# Engineering an antibody Fv against a glyoxalase-like domain-containing protein

The target is a glyoxalase-like domain-containing protein from an unclassified Synechococcus.

Target sequence (residues cited without a prefix): MDALDHLCLQVEDDPELQRHFYLANTPEQIVGLSLDLGILIEAEDFRALLRSGSTERWYVRGGDQTNPITHLKRVFRV

Starting Fv (chains H: and L:, each numbered sequentially): VH: EVQLQESGPSLVKPSQTLSLTCSVTGVPIIDRIWNWIRKFPGNKFEYMGYINFNGDSDYNPSLKSRISFTRDTSKNQFYLKLNSVTTEDTATYYCAILTFIIWGAGTTVTVSS VL: DVVMTQSPVSLPVSLGDQASISCRSSQSLVLSSGNSFLHWFLQKPGQSPKLLIYKVSNRYSGVPDRFSGSGSGTDFTFKISRVEAEDLGVYFCFQRSHYPPTFGGGTKLEIK

Folding the sequences together gives this model.
């Protein structure tokens, strides 16, 4: 399970974290949130994971603004 | 490394406003979410609230009428203001990062005439 | 608010003993995900709290394996398999399943 899967699972499991996650508007804020959860990753690693399709388990609807992958792609401009 | 340091008066008179500063090094404060927590005599902690990425705050309902948070991103500091204090507000005040893995050292505030 | 009740208030031990601390919540900490956001902290004199256990049973990075947590629902237990001198201080349970987050009253671990 990669760092992106860990973040998405914790967001799904934690209503307060969901609020913070969807308020985050920059790669630095997402990276900061991840680090504070114990997920060691940097912005370029997130971009690589988002580009590689390693997130296919989370990609269930096109255009869904509340999907965590859709949000991350928007923030990281991928 | 991320470090937090609380500062402010050690003594405040009843009915006055308590103002505290959390100074942060190692990360821009706009990139994280920050908490205030206090510990009363007798080992009783109380969560006070947080300030979010966009500068908005959420407070413990028990304090909501008296408390406000602000920040100054250019100084990399965030602030606690607690109005109308009483002796029951005597505590050690801490700032902490969202997940409570990093805390400041705490600053003790006594409310007394 | 969720009330967190710790027992005992004071726990005198000899070095090398097992220590066990109980924490009970006034409501279930189980969220719809099945997770409980119940954590354990240690505060030594003159220091800020340090996270030891998160989400009931997970040790935080760098925490020795003599520390463990268990429990579910409303009943939680923290254990030290062999107490060392560096373990002395006040232990707190903490929940953030429900807002506002709340702390237990603390358990002082001390040498008898």
């Amino acid at each position: 399970m990669d760092a992106l899967d860990h973040l998405c699972l914790q967001v799904e499991d934690d209503p307060e974290l969901q609020r913070h996650f969807y308020l985050a508007n920059t790669p630095e804020q997402i990276v900061g949130l991840s680090l504070d959860l114990g997920i060691l990753i940097e912005a370029e690693d997130f971009r690589a994971l988002l580009r590689s399709g390693s997130t296919e388990r989370w990609y269930v609807r096109g255009g869904d603004q509340t999907n965590p992958i859709t949000h991350l792609k928007r923030v990281f401009r991928v | 490394e991320v470090q937090l340091q609380e500062s402010g008066p050690s003594l405040v008179k009843p009915s006055q406003t308590l103002s505290l500063t959390c100074s942060v090094t190692g990360v821009p404060i706009i990139d994280r979410i920050w908490n205030w927590i206090r510990k009363f005599p007798g080992n009783k902690f109380e969560y006070m609230g947080y300030i979010n990425f966009n500068g908005d705050s959420d407070y413990n309902p028990s304090l909501k009428s008296r408390i406000s948070f602000t920040r100054d991103t250019s100084k990399n500091q965030f602030y606690l203001k607690l109005n109308s204090v009483t002796t029951e507000d005597t505590a050690t005040y801490y700032c902490a990062i969202l997940t409570f893995i990093i805390w400041g050292a705490g600053t003790t505030v006594t409310v007394s005439s | 608010d969720v009330v967190m009740t710790q027992s005992p208030v004071s726990l005198p031990v000899s070095l090398g003993d097992q220590a066990s601390i109980s924490c009970r919540s006034s409501q279930s900490l189980v969220l719809s995900s099945g997770n409980s956001f119940l954590h354990w902290f240690l505060q030594k004199p003159g220091q800020s709290p340090k996270l030891l256990i998160y989400k009931v049973s997970n040790r935080y990075s760098g925490v020795p394996d003599r520390f463990s947590g268990s429990g579910s629902g409303t009943d939680f237990t923290f254990k030290i398999s062999r107490v060392e001198a560096e373990d002395l201080g006040v232990y707190f349970c903490f929940q953030r399943s429900h807002y506002p987050p709340t702390f237990g009253g603390g358990t002082k671990l001390e040498i008898k």

Every statement about binding, like every structure described here, comes from computational prediction rather than measurement.

## CDR-H3 and the surrounding loops

The first substitution, H:L98Y, replaces a CDR-H3 leucine that rests against the target's His20. Set against the starting design, the variant is predicted to be a far stronger binder. H:Tyr98 keeps the His20 contact and also reaches Leu17 and Leu33, so the larger ring probably covers more nonpolar helical surface. This variant becomes the parent, the design on which further substitutions are made until another improves on it.

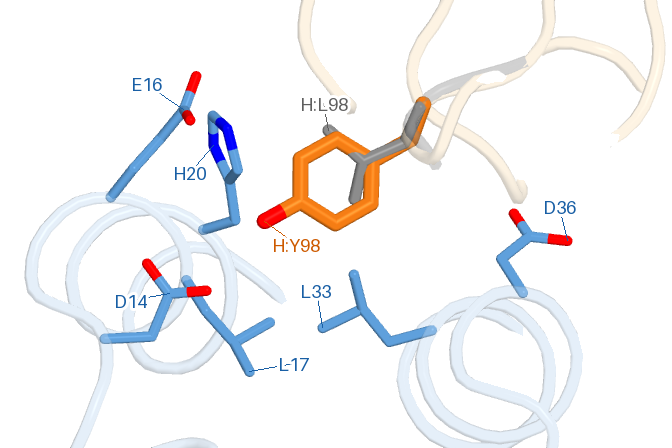
H:L98Y is shown near Leu17, His20 and Leu33, with the old side chain gray, the new one orange and target residues blue. Throughout, dashed lines are the polar contacts of just the one model drawn; some don't hold up in repeat predictions, and the text doesn't count them.

H:D31Q/H:I33S alters CDR-H1, where H:Asp31 touches Glu28 and H:Ile33 touches His20. Predicted binding falls far below that of the parent, which is retained. The variant cannot be placed reliably on the target. A small polar serine may cover His20 poorly, but its effect cannot be separated from the glutamine's.

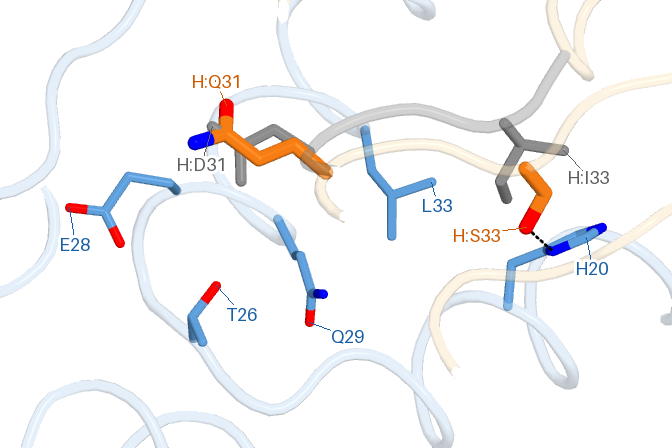
H:D31Q/H:I33S is shown with target residues His20, Glu28 and Gln29.

In H:T99H/L:R96Y, the original threonine hydrogen-bonds to the backbone of Asp36, and the arginine forms salt bridges with Asp14 and Glu16. The variant is expected to lose much of the parent's affinity and is set aside. H:His99 lies against Leu37, L:Tyr96 only grazes Glu16, and the bond from H:Asn52 to His20 disappears. Losing both a backbone hydrogen bond and a positive charge beside two carboxylates is a likely cause.

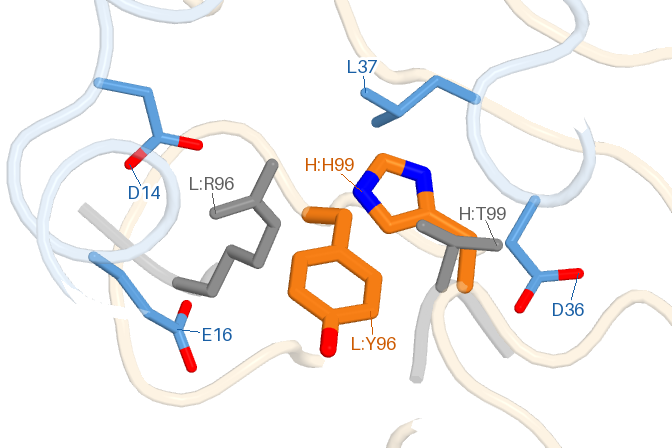
H:T99H/L:R96Y is shown with Asp14, Glu16, Asp36 and Leu37.

H:I97K/H:Y98H/L:F37H replaces the isoleucine against Asp36, the tyrosine spanning Leu17, His20 and Leu33, and the phenylalanine against Asp14. The variant is modelled as a far weaker binder than the parent and is discarded. No dependable bound arrangement emerges. Making three packing residues more polar plausibly costs hydrophobic burial, though no one substitution can be blamed.

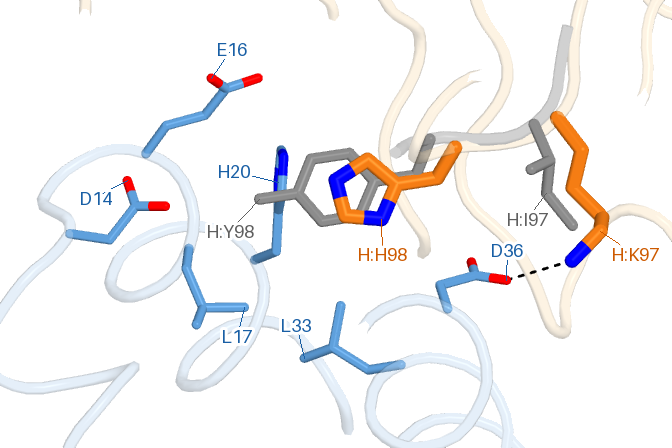
H:I97K/H:Y98H is shown with Leu17, His20, Leu33 and Asp36.

H:D31H/L:N35Y/L:R96Y changes the residues that, respectively, touch Glu28, hydrogen-bond to Asp13, and pair with Asp14 and Glu16. Computed binding drops sharply, so the parent stands. H:His31 still meets Glu28, but L:Tyr35 now bonds to His6 and touches Gln10, while L:Tyr96 has no lasting contact. L:Ser33 loses its bond to Asp13, L:Phe37 leaves Asp14, and H:Asp58 approaches the like-charged Glu16. Together, the substitutions appear to loosen the light chain's hold on this acidic stretch.

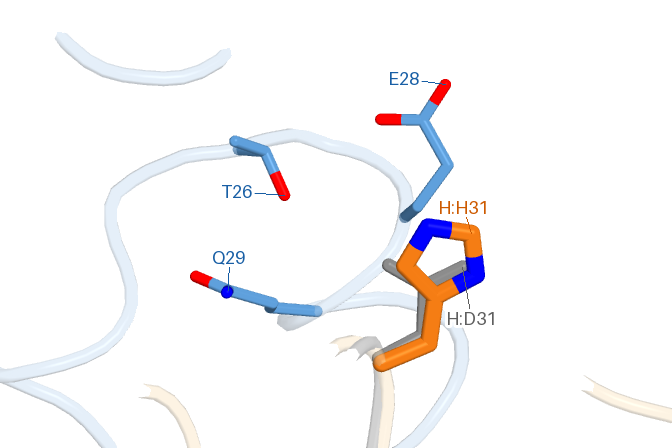
H:D31H is shown with Thr26, Glu28 and Gln29.

H:F53L/H:Y98N exchanges two rings that share His20 and Leu33, with H:Phe53 also touching Ala24 and Gln29, and H:Tyr98 touching Leu17. The variant is predicted to lose a great deal of affinity and is not kept. Its position on the target is too uncertain to assign contacts. Shrinking both side chains while making one much more polar may leave too little packing surface.

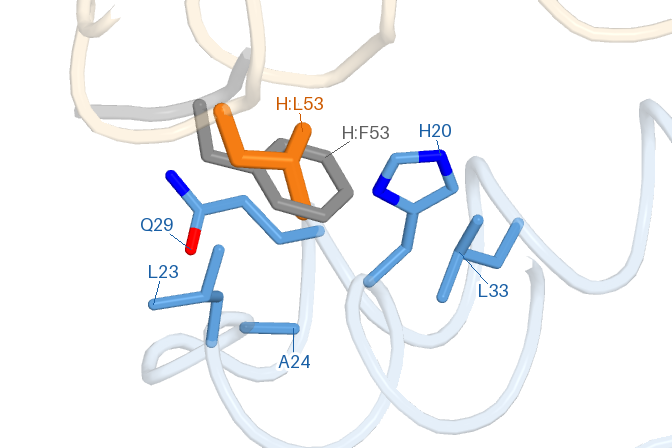
H:F53L is shown near His20, Ala24, Gln29 and Leu33, with the variant superimposed on the parent's pose.

## The contacts at Asp36, Asp14 and Asp13

H:I101T replaces a CDR-H3 isoleucine lying against Asp36. Set against the parent, the variant is a roughly equivalent binder in the prediction, and the parent is unchanged. H:Thr101 makes no persistent contact, and H:Asn52 loses its hydrogen bond to His20. Neither lost interaction seems to contribute much.

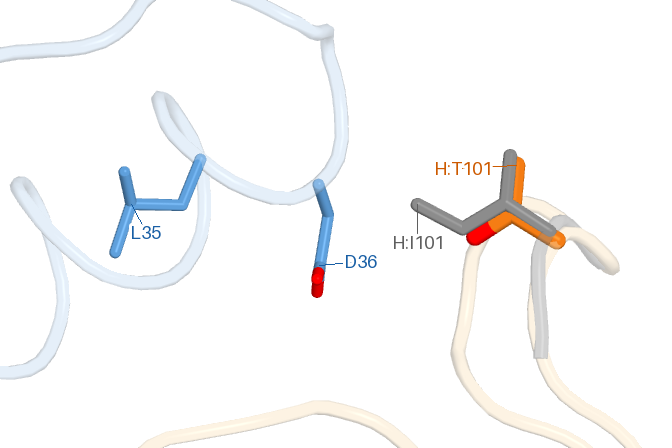
H:I101T is shown with Leu35 and Asp36.

H:N54G/L:F37A shortens an asparagine that only brushes Leu23 and the phenylalanine that covers Asp14. Predicted binding is down, and the pair is dropped. Neither new residue holds a target contact. L:Ser32 and L:Ser33 find new hydrogen bonds to Asp13, while H:Asn52 loses its His20 bond and H:Ile101 leaves Asp36. This variant alone cannot show which substitution is responsible.

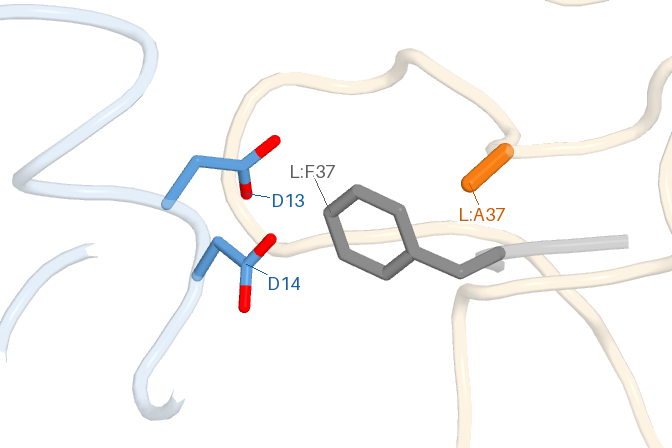
L:F37A, from the double variant, is shown with Asp13 and Asp14.

L:F37A by itself removes the ring at Asp14 while leaving H:Asn54 intact. The variant is expected to lose affinity relative to the parent, which stays. Alanine does not reach the target, although L:Leu31 gains a contact with Asp13 and L:Ser33 rearranges its bond there. Removing the ring is thus enough to do harm, probably through lost packing against Asp14.

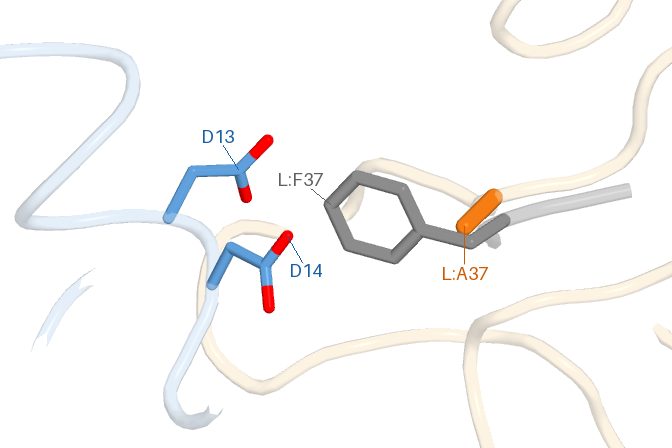
The single substitution L:F37A is shown with Asp13 and Asp14.

H:I101T/L:S33N/L:Y99W changes the isoleucine at Asp36, a serine that touches Asp13 and bonds to its backbone, and a CDR-L3 tyrosine without a stable contact. The variant is predicted to be a stronger binder and becomes the parent, with all three substitutions. L:Asn33 keeps the serine's interactions, and neither H:Thr101 nor L:Trp99 engages the target steadily. Hydrogen bonds from H:Asn52 to His20 and from L:Asn35 to Asp13 are lost. These contacts do not explain the gain.

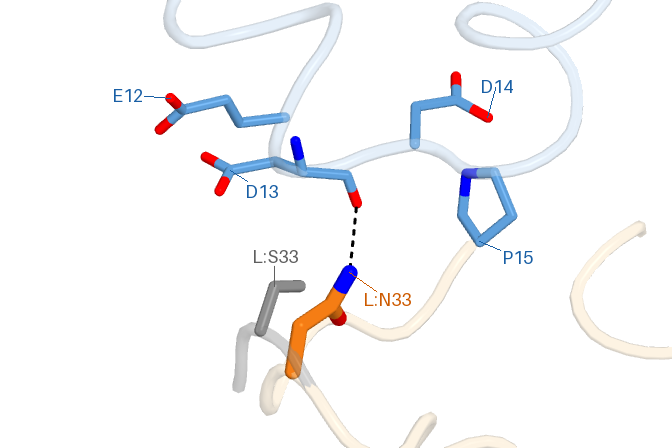
L:S33N is shown with Glu12, Asp13, Asp14 and Pro15.

## The heavy chain around His20

H:Y50K/L:F37L replaces the CDR-H2 tyrosine against His20 and the phenylalanine against Asp14. Modelled binding is far below the new parent's, and neither substitution is kept. L:Leu37 still touches Asp14. H:Lys50 touches His20 and forms a salt bridge with Glu16 but sits near Arg19, while H:Asp58 pairs with Arg19 but sits near Glu16. Each new attraction therefore comes with a repulsion, which may add to the cost of removing two rings.

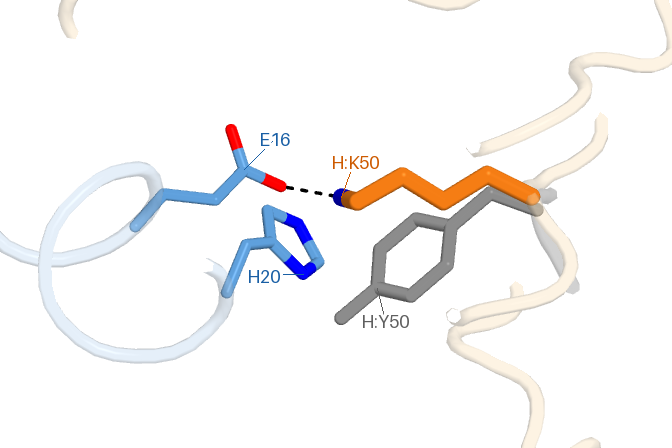
H:Y50K is shown with Glu16 and His20.

H:I33V/H:F53L/H:Y98L trims three side chains that meet His20, including the rings that between them reach Leu17, Ala24, Gln29 and Leu33. The variant is expected to keep about the parent's affinity and does not replace it. H:Val33 and H:Leu98 touch His20, while H:Leu53 retains Ala24, Gln29 and Leu33 and bonds to Gln29 through its own backbone. H:Asn52 regains its His20 bond and packs against His20 and Leu23. These gains may offset the missing rings, suggesting that the patch can accept smaller residues that stay hydrophobic.

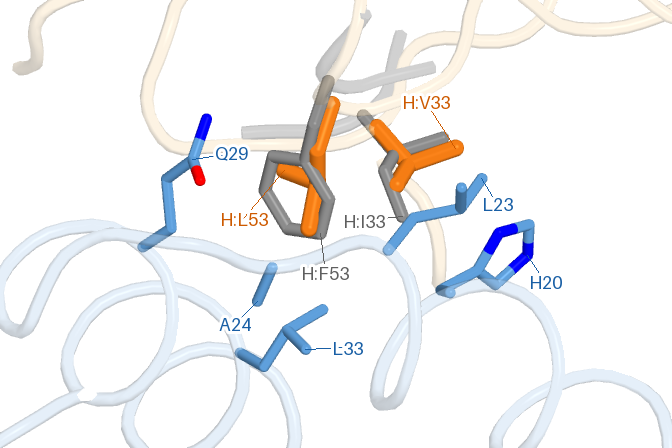
H:I33V/H:F53L is shown with His20, Ala24, Gln29 and Leu33.

H:I29V/H:N52D changes an isoleucine with no regular target contact and an asparagine that only skims His20 and Leu23. The variant is computed to be a stronger binder than the parent and takes its place. H:Val29 remains out of contact, while H:Asp52 and H:Phe53 both settle against Leu23. A closer fit of CDR-H2 may explain the gain, though either substitution could be behind it.

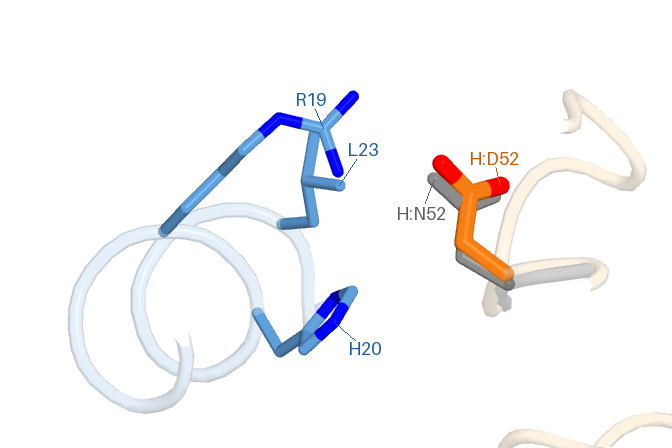
H:N52D is shown with Arg19, His20 and Leu23.

H:Y98L/H:T99S alters neighbors in CDR-H3. In this parent, H:Tyr98 packs against Leu17, His20 and Leu33 and bonds to the Leu17 backbone, while H:Thr99 bonds to the Asp36 backbone. Predicted binding goes down, so the parent is kept. H:Leu98 touches only His20, H:Ser99 touches Asp36 without the bond, and H:Arg32 loses its packing on Asp36. The lost bonds and packing probably matter because, unlike in the earlier variant containing H:Y98L, no new contacts compensate.

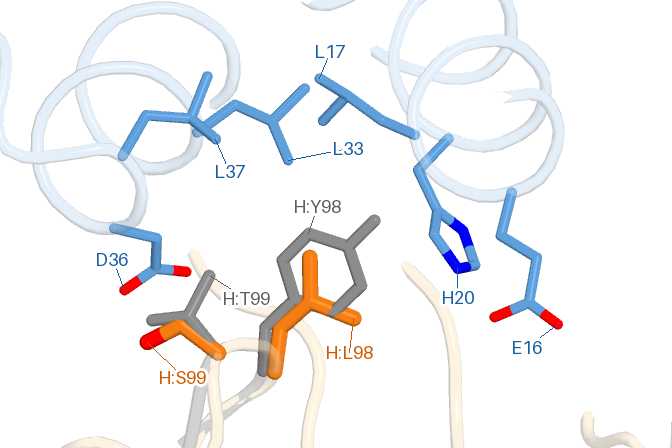
H:Y98L/H:T99S is shown with Leu17, His20, Leu33 and Asp36.

## CDR-L1 at Asp14

L:F37G removes the side chain that rests on Asp14. The variant is predicted to lose affinity and is not carried forward. Glycine makes no lasting contact, L:Leu31 leaves Pro15, and the bonds from L:Asn35 and H:Tyr98 to the target backbone vanish. The phenylalanine may therefore also help position its neighbors.

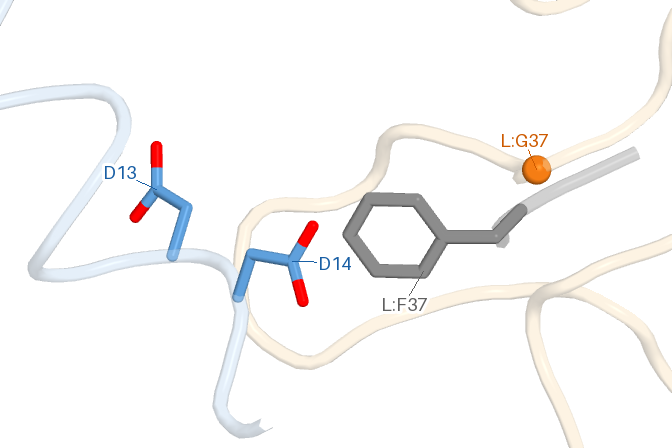
L:F37G is shown with Asp13 and Asp14.

L:F37Y adds a hydroxyl to the same ring at Asp14. Set against the parent, the variant is modelled as a weaker binder, and the parent remains. L:Tyr37 still touches Asp14, yet the same neighboring interactions disappear as with glycine. A ring alone seems insufficient, perhaps because the hydroxyl disturbs a close fit.

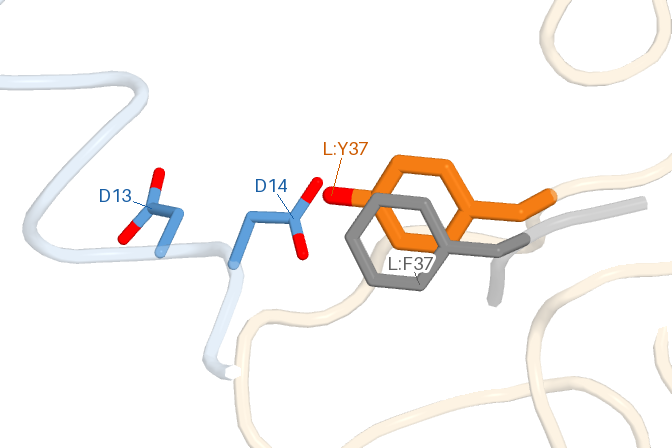
L:F37Y is shown with Asp13 and Asp14.

## The whole interface

The best design is the last parent, which carries H:I29V/H:N52D/H:L98Y/H:I101T/L:S33N/L:Y99W. It is predicted to bind far more strongly than the starting Fv, and its interface is modelled with confidence.

Final Fv: VH: EVQLQESGPSLVKPSQTLSLTCSVTGVPVIDRIWNWIRKFPGNKFEYMGYIDFNGDSDYNPSLKSRISFTRDTSKNQFYLKLNSVTTEDTATYYCAIYTFTIWGAGTTVTVSS VL: DVVMTQSPVSLPVSLGDQASISCRSSQSLVLSNGNSFLHWFLQKPGQSPKLLIYKVSNRYSGVPDRFSGSGSGTDFTFKISRVEAEDLGVYFCFQRSHWPPTFGGGTKLEIK

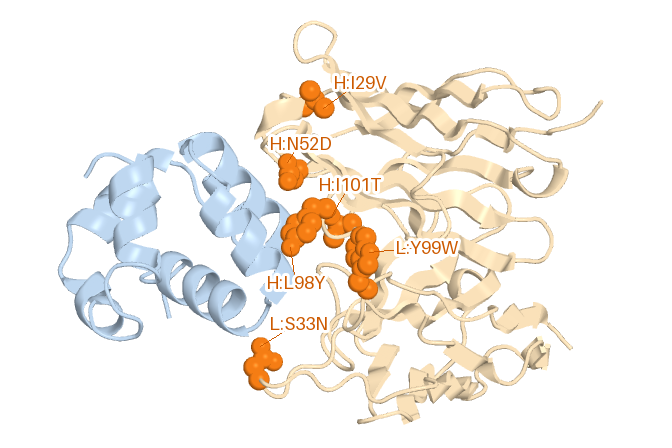
The final complex is shown with the target pale blue, the binder pale orange and the side chains that differ from the start as orange spheres.

The predictions favor hydrophobic cover over the helical surface around His20, supplied by H:Ile33, H:Tyr50, H:Phe53 and H:Tyr98, with H:Asp52 alongside at Leu23. H:L98Y is the only substitution shown to help on its own; the others were adopted in groups. Smaller aliphatic residues are tolerated here in one combination, whereas every variant placing serine, asparagine, histidine or lysine at one of these four hydrophobic positions fares far worse, though always alongside other substitutions.

At the acidic sites, the predictions favor arginines and hydrogen-bond donors. L:Arg96 pairs with Asp14 and Glu16, and H:Arg32 with Asp36. H:Thr99 bonds to the Asp36 backbone, and L:Asn33 and L:Asn35 to the Asp13 backbone. H:Ile101 is dispensable, but L:Phe37 is preferred to alanine, glycine and tyrosine at Asp14. The models argue for keeping that phenylalanine and L:Arg96, and for avoiding both small polar replacements in the hydrophobic cover and a lysine beside Arg19.